Biochemist: The target is an ERCC4 domain-containing protein from Eggerthellaceae, and the starting design is a 64-residue minibinder.

Target: MIDTRQADGKHTLKHDYFATAGIRTVRTKLYVGDYMFVGGTTSVDTKARLLELAQNVDQQHDRFRNELVKAKEAGIKLVVLVENEDGVTDFATLAKWQNPRRFVNAKKGLRPPIDGMRLAKACLTMEKKYSARFLFCTPEEAGARVIEILDGADYATDDA

Starting design: MSEERRRLLRELIRLLRELRRYAAEDGEAVIFQGMDESEGDEDSIREFMRVVREEIERRRRRRQ

Co-folded model of the target and the binder:
Amino acid sequence: MIDTRQADGKHTLKHDYFATAGIRTVRTKLYVGDYMFVGGTTSVDTKARLLELAQNVDQQHDRFRNELVKAKEAGIKLVVLVENEDGVTDFATLAKWQNPRRFVNAKKGLRPPIDGMRLAKACLTMEKKYSARFLFCTPEEAGARVIEILDGADYATDDA
Amino acid sequence: MSEERRRLLRELIRLLRELRRYAAEDGEAVIFQGMDESEGDEDSIREFMRVVREEIERRRRRRQ
């Protein structure tokens, strides 16, 4: 069973915003990330929830790391935009985030999940190592943030 | 990274820049939306290049 809330909610608000702003979308297989302006070399990769980011960094680290490596090697700036409703707006507030899976894990006698401090440190390390950027927003502002990120991008495509 | 993959990525960037010039002339903002798969092999680069070339050609036709 597909999580219809995640599938619908993840992109619906952004696409509504693009339509209101007069921005057309073309679906294609991108090299990295979820959104690029036509003719741009910055790509925005959105995460629908902090739990998705935590899963990427913890359980799916090799796959996530590989995408960062591919972007850096191609000269594509990858910006990871993490949508959330938890009040996380930067690394300082991310560091204080309390992973809700801690209650499920404690009830089941499992090890605690990655916490906000470790997640923030991992993301900061990945920013430095792969020249990536992590930004945070609410789902309601994500469409505007995608446009802002793509619009402010430079064409820094130096050969590595 | 192979020389072929590097060559393809350079050509992709060149095509994206060409398309940007057309998009700027048209006064149109267009977003490429990625699909669920972004494995990034050479076939994926070639497919994205095909899409970019098609967009360039559509814009050239508008001007005739």
């Amino acid at each position: 069973m597909i999580d219809t809330r995640q599938a619908d909610g993840k992109h619906t608000l952004k696409h509504d915003y693009f339509a209101t702003a007069g921005i057309r979308t073309v679906r294609t297989k991108l090299y990295v990330g979820d959104y690029m302006f036509v003719g741009g070399t910055t790509s925005v990769d959105t995460k629908a929830r902090l739990l998705e980011l935590a899963q990427n960094v913890d359980q799916q680290h090799d796959r996530f790391r590989n995408e960062l490596v591919k972007a850096k090697e191609a000269g594509i700036k990858l910006v990871v935009l993490v949508e959330n409703e938890d009040g996380v707006t930067d690394f300082a507030t991310l560091a204080k985030w309390q992973n809700p899976r801690r209650f499920v894990n404690a009830k089941k006698g499992l090890r605690p999940p990655i916490d906000g401090m470790r997640l923030a440190k991992a993301c900061l390390t990945m920013e430095k190592k792969y020249s990536a950027r992590f930004l945070f927003c609410t789902p309601e502002e994500a469409g505007a943030r995608v446009i802002e990120i793509l619009d402010g991008a430079d064409y820094a495509t130096d050969d590595a | 990274m192979s020389e072929e993959r590097r060559r393809l990525l350079r050509e992709l960037i060149r095509l994206l820049r060409e398309l940007r010039r057309y998009a700027a002339e048209d006064g149109e903002a267009v977003i490429f939306q990625g699909m669920d798969e972004s494995e990034g092999d050479e076939d994926s680069i070639r497919e994205f290049m095909r899409v970019v070339r098609e967009e360039i050609e559509r814009r050239r036709r508008r001007r005739q």

How does the binder sit?

Structural biologist: Every structure and outcome here is a computational estimate, and none has been measured. The binder's strand, Val30 to Gly34, forms backbone hydrogen bonds with two target segments, Arg24 to Thr28 and Asp34 to Val38. Its first helix lies against target Tyr31, Ala74 and Gly39, and its second against target Thr28, Leu30 and Met36.

Biochemist: The first step puts phenylalanine in place of Arg5 and histidine in place of Met35. Arg5 bonds to target Tyr31 and Glu73, and Met35 to target Thr28. What happens?

Structural biologist: Predicted binding is about the same, so the start remains the working design. Phe5 rests on target Tyr31 without the Glu73 salt bridge, while His35 keeps the backbone bond and lies against target Arg27 and Thr28. New packing may offset the losses.

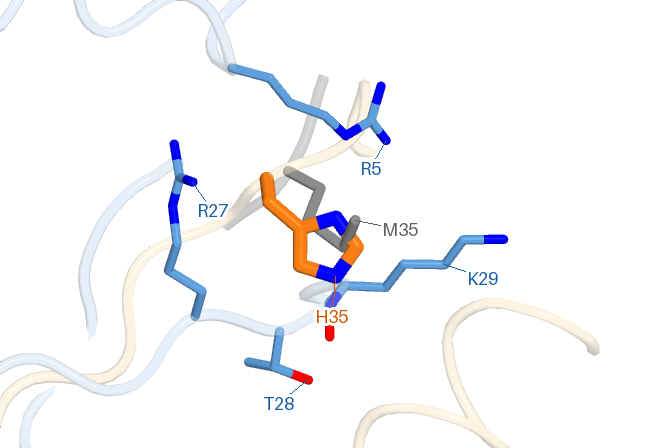
Histidine in place of Met35 near target Arg27 and Thr28, with the old side chain gray, the new orange and target residues blue. These views use one predicted model apiece and draw its polar contacts as dashes; the text counts only contacts that most of the models share.

Biochemist: What about tryptophan in place of both Leu19 and Gln33? Leu19 touches target Val38, and Gln33 hydrogen-bonds to target His15, Val26 and Thr28.

Structural biologist: The pair is expected to reduce affinity. No reliable pose emerges, so crowding by the large rings is only a guess.

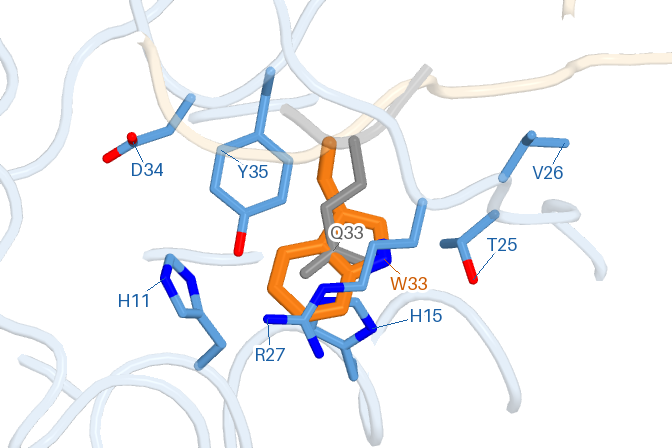
Tryptophan in place of Gln33, near target His15, Arg27 and Tyr35.

Biochemist: And glutamate in place of Leu16, which sits against target Gly39?

Structural biologist: Predicted binding is weaker. The binder's placement is uncertain, but a carboxylate probably pays to shed water where leucine packs easily.

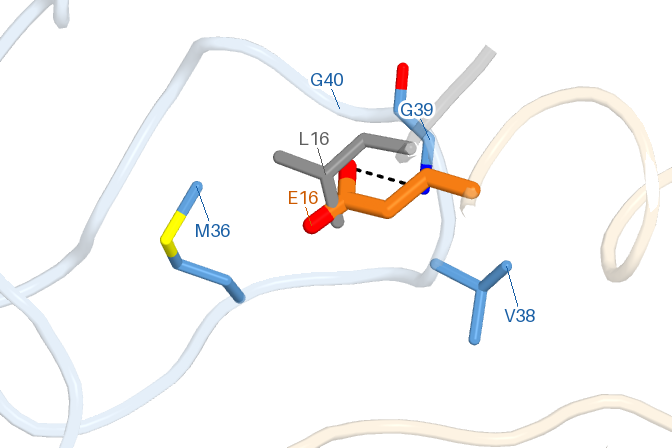
Glutamate in place of Leu16, near target Val38 and Gly39.

Biochemist: Next is tryptophan in place of Leu19 again, beside target Val38, with threonine in place of Glu55, which forms a salt bridge with target Arg24.

Structural biologist: That is computed to be unfavorable, with no dependable structure. Added bulk or the missing charge could be responsible, and neither step containing Trp19 isolates it.

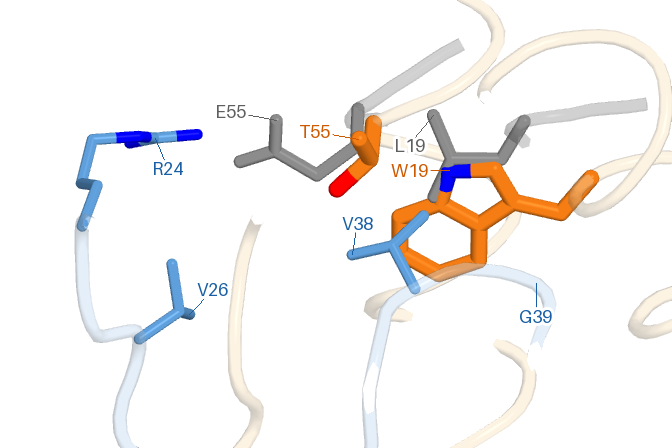
Tryptophan in place of Leu19 and threonine in place of Glu55, with target Val38 and Arg24.

Biochemist: How about threonine in place of Ile31 and glutamate in place of Ser38? Ile31 nestles among target Phe18, Ile23, Tyr35, Phe37, Ile147 and Leu150, and the Ser38 backbone bonds to target Lys70.

Structural biologist: Together they are predicted to be damaging, and the pose is unresolved. A smaller, polar residue plausibly suits that hydrophobic pocket poorly, though Glu38 may contribute.

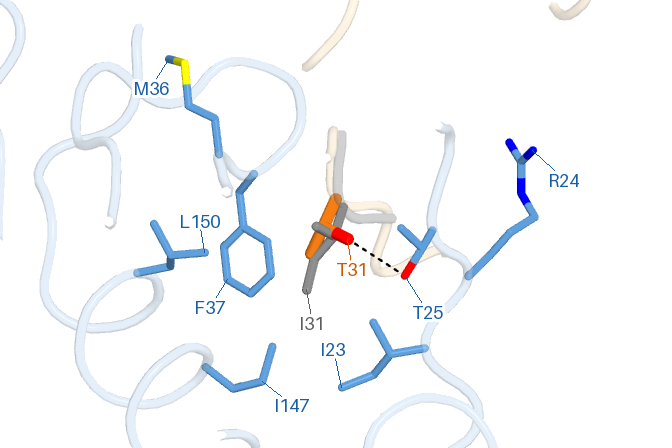
Threonine in place of Ile31, near target Ile23, Phe37 and Ile147.

Biochemist: Now alanine in place of Val30 and proline in place of Asp36. Val30 touches target Arg24 and Val38, while Asp36, in the loop, has no consistent partner.

Structural biologist: These mutations are expected to enhance affinity, and both enter the working design. Ala30 keeps valine's contacts and Pro36 grazes target Arg27, while binder Arg5 loses its salt bridge and Ile31 its contact with target Tyr35. The contacts don't explain the gain, although proline might stiffen the loop.

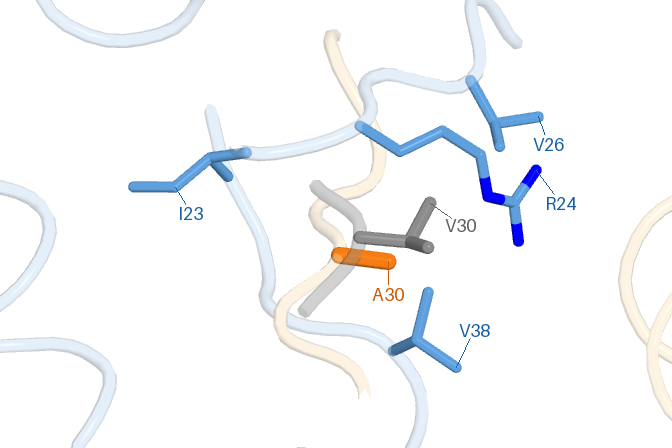
Alanine in place of Val30, near target Arg24 and Val38.

Biochemist: What of leucine in place of Phe32 and phenylalanine in place of Arg59? Phe32 lies across target Val26, Thr28, Met36 and Val38, and Arg59 is near the like charge of target Arg24.

Structural biologist: Predicted binding is much weaker, with no trustworthy pose. Losing the broad ring on the strand may outweigh any relief of repulsion, but the two effects can't be separated.

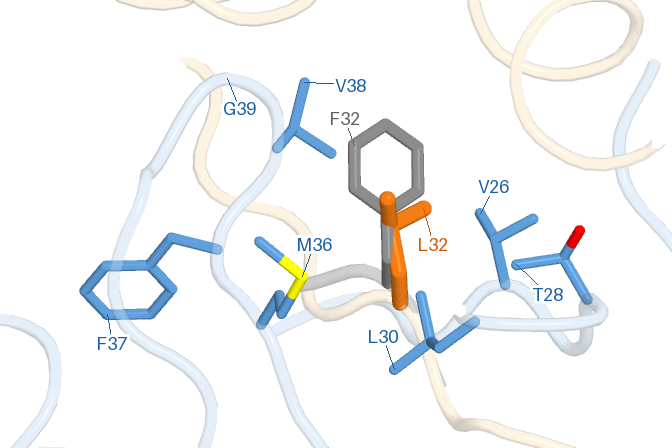
Leucine in place of Phe32, near target Val26, Met36 and Val38.

Biochemist: Binder Arg58 also sits near target Arg24. What does glutamine in place of Arg58 do?

Structural biologist: It is computed to be favorable and is carried forward. Gln58 makes no lasting target contact, so the benefit probably comes from removing repulsion between positive charges.

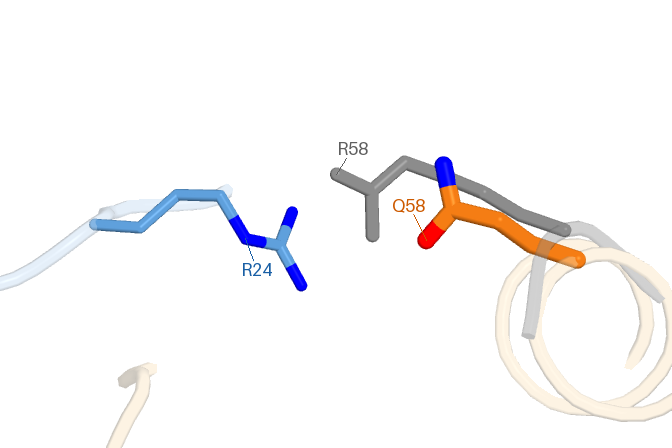
Glutamine in place of Arg58, with target Arg24.

Biochemist: And arginine in place of Glu37, a loop residue with no regular target contact?

Structural biologist: Predicted binding is stronger, so Arg37 joins the working design. It only brushes target Lys29, but binder Asp41 now meets target Tyr31 and forms a salt bridge with target Lys70. The effect may be indirect, through a resettled loop.

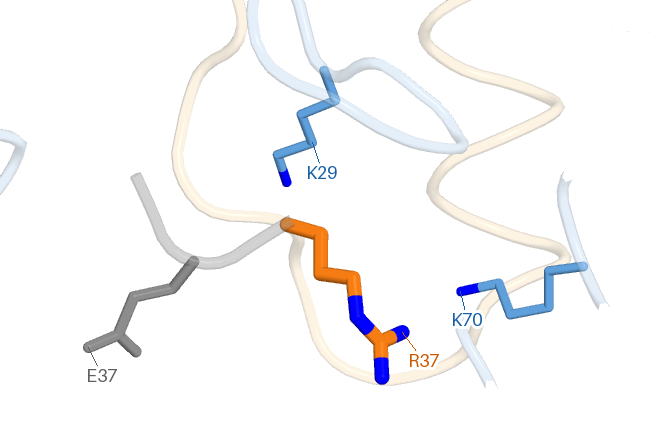
Arginine in place of Glu37, with target Lys29 and Lys70 and the old binder overlaid on the new pose.

Biochemist: What happens with isoleucine in place of Glu28, which pairs with target Arg24, and tyrosine in place of Phe32, on the target's Val26 and Met36 patch?

Structural biologist: That step is expected to reduce affinity greatly, and no clear pose results. Isoleucine cannot keep the salt bridge, and tyrosine may bury an unpaired hydroxyl. Either could matter.

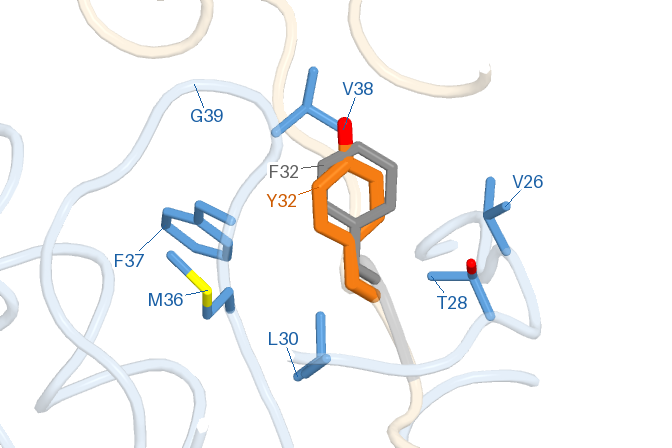
Tyrosine in place of Phe32, near target Val26, Leu30 and Met36.

Biochemist: Next come glutamine in place of Leu9, which touches target Tyr31 and Ala74, and lysine in place of Glu55, the partner of target Arg24.

Structural biologist: This step is predicted to be highly damaging, so the working design stands. Gln9 hydrogen-bonds to target Tyr31 and Glu73, and Lys55 leans on target Val26, but its salt bridge to target Arg24 is gone. The new bonds apparently cannot repay the charge reversal, the lost leucine, or both.

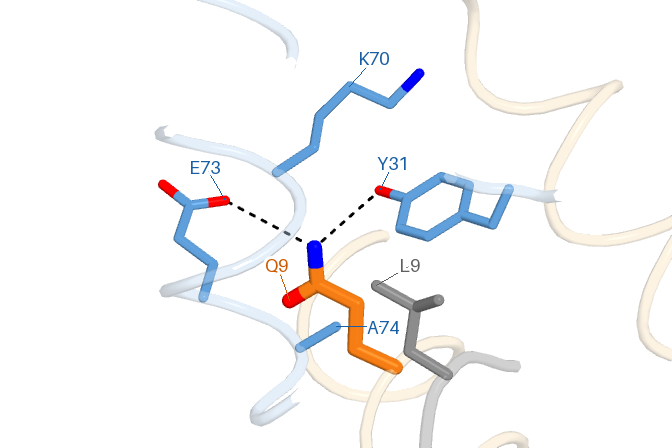
Glutamine in place of Leu9, near target Tyr31, Glu73 and Ala74.

Biochemist: What about glutamine in place of Arg20, against target Gly39, and asparagine in place of Met35, against target Arg27 and Thr28?

Structural biologist: The combination is computed to be strongly unfavorable. Gln20 keeps its contact, Asn35 retains only the backbone bond to target Thr28, and binder Arg62 approaches target Arg24. Lost packing at position 35 is a plausible cause, since histidine preserves it in the tolerated pair, but Gln20 may share the blame.

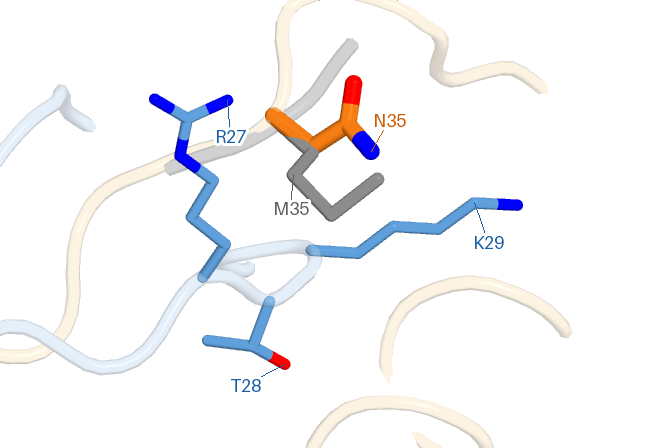
Asparagine in place of Met35, near target Arg27 and Thr28.

Biochemist: And lysine in place of Ala29, whose backbone bonds to target Arg24?

Structural biologist: It is predicted to be tolerated, without a gain, so alanine stays. The lysine merely skims target Ile23 and Arg24, suggesting that it mostly faces solvent.

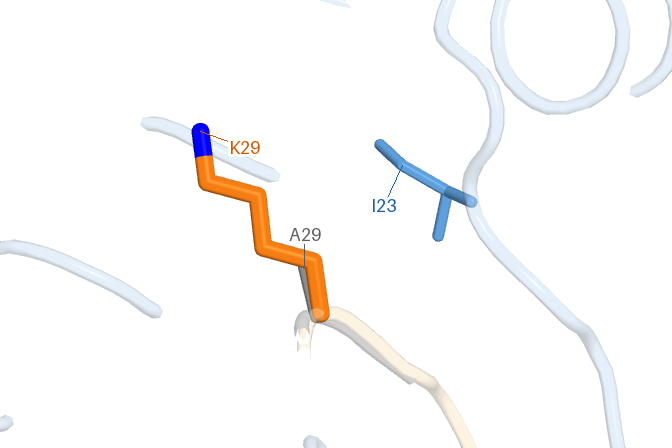
Lysine in place of Ala29, near target Ile23.

Biochemist: Then tyrosine in place of Ala30, beside target Arg24 and Val38, with aspartate in place of Gln33, which contacts target His15, Arg27 and Tyr35?

Structural biologist: Predicted binding is far weaker, and the complex cannot be placed reliably. Tyrosine may be too large where valine and alanine fit, or the shorter, charged aspartate may fail to replace glutamine's contacts.

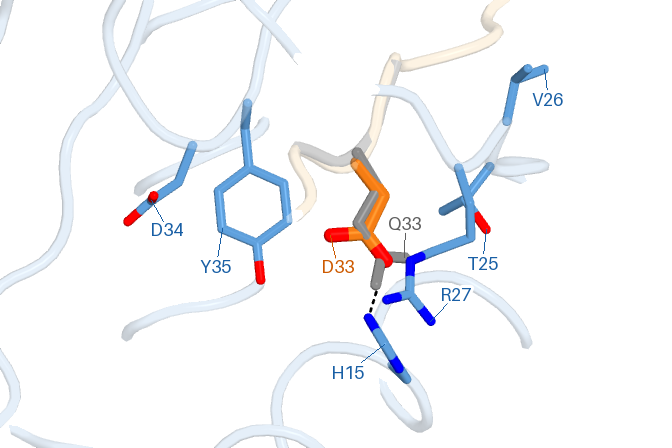
Aspartate in place of Gln33, near target His15, Arg27 and Asp34.

Biochemist: How does asparagine in place of Asp41 fare? The aspartate touches target Tyr31 and pairs with target Lys70.

Structural biologist: It is expected to reduce affinity and is set aside. Asn41 hardly reaches Tyr31, and the missing salt bridge is the likely cost.

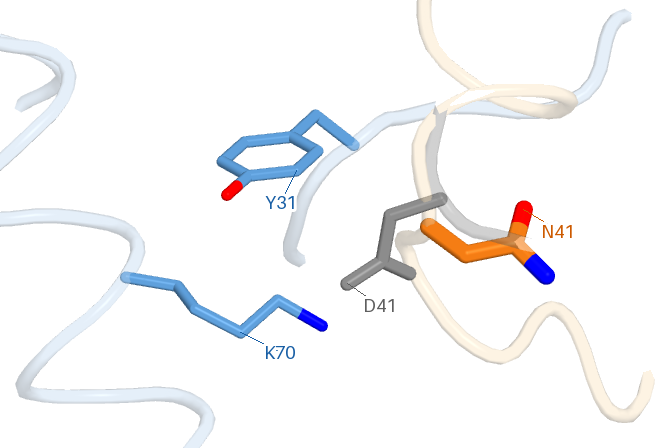
Asparagine in place of Asp41, with target Tyr31 and Lys70.

Biochemist: Suppose asparagine in place of Asp41 comes with aspartate in place of Ser38, which lightly touches target Lys29.

Structural biologist: That is predicted to be advantageous, and both enter the working design. Asp38 lies against target Lys29 and hydrogen-bonds to the backbone of target Leu30 and Tyr31, while Asn41 still makes little contact. Binder Arg5, Phe32 and Gly34 gain contacts too. Since Asn41 alone is computed to be unfavorable, Asp38 appears responsible, probably because carboxylates accept bonds from backbone amides well.

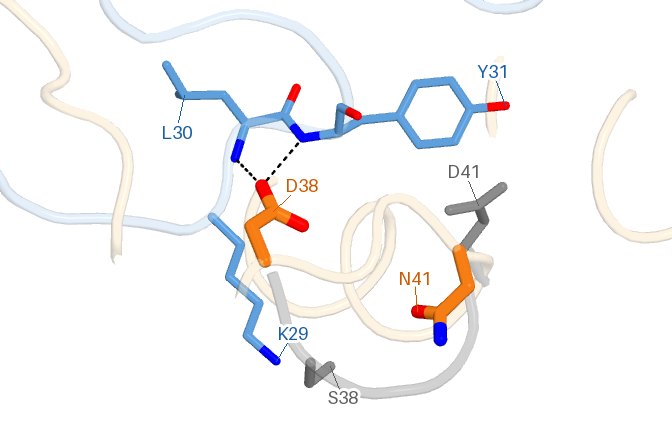
Aspartate in place of Ser38 and asparagine in place of Asp41, near target Lys29, Leu30 and Tyr31, with the old binder overlaid on the new pose.

Biochemist: What about glutamine in place of Ser44, against target Lys29, and valine in place of Phe48, which covers target Thr28, Lys29, Leu30 and Met36?

Structural biologist: They are expected to reduce affinity sharply and are not kept. Gln44 reaches target Tyr31 and Lys70, but Val48 makes only glancing contacts. Losing the aromatic ring probably leaves a gap, though neither mutation is isolated.

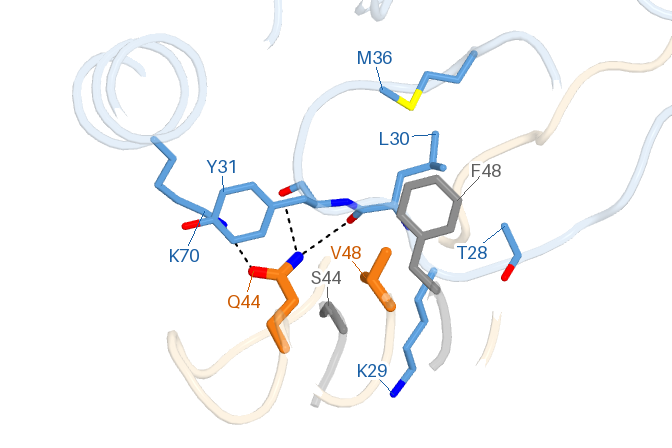
Valine in place of Phe48 and glutamine in place of Ser44, near target Leu30, Tyr31 and Lys70.

Biochemist: Which design comes out best overall?

Structural biologist: The one carrying Ala30, Pro36, Arg37, Asp38, Asn41 and Gln58. Its predicted binding is far stronger than the start's, and its interface is modelled with confidence.

Final design: MSEERRRLLRELIRLLRELRRYAAEDGEAAIFQGMPRDEGNEDSIREFMRVVREEIEQRRRRRQ

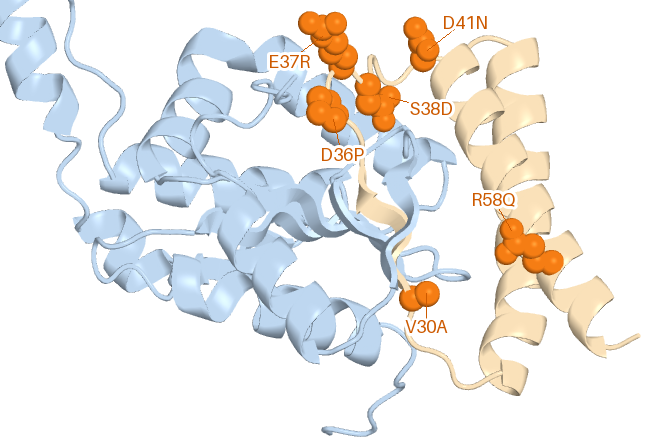
The final complex, with the target pale blue, the binder pale orange and side chains differing from the start as orange spheres.

Biochemist: So what does this target want from a binder?

Structural biologist: The predictions favor a backbone-paired strand with a small residue at binder position 30, hydrophobic Ile31 in the pocket, aromatic Phe32, Gln33 bonding to target His15, and a side chain just beyond, at 35, large enough to pack. Binder Leu9, Leu16, Leu19 and Phe48 supply the flanking nonpolar surface. Near target Arg24, the predictions favor keeping binder Glu28 and Glu55 acidic and position 58 neutral. In the binder's loop, they favor Arg37 and an aspartate at 38 that reaches the target backbone.

They disfavor glutamate at binder position 16 and neutralizing Asp41 without Asp38. With less certainty, because those mutations come in pairs, they argue against bulky rings at 19, 30 or 33, polar replacements at 9 or 31, altering either phenylalanine, and giving up the salt bridges to target Arg24.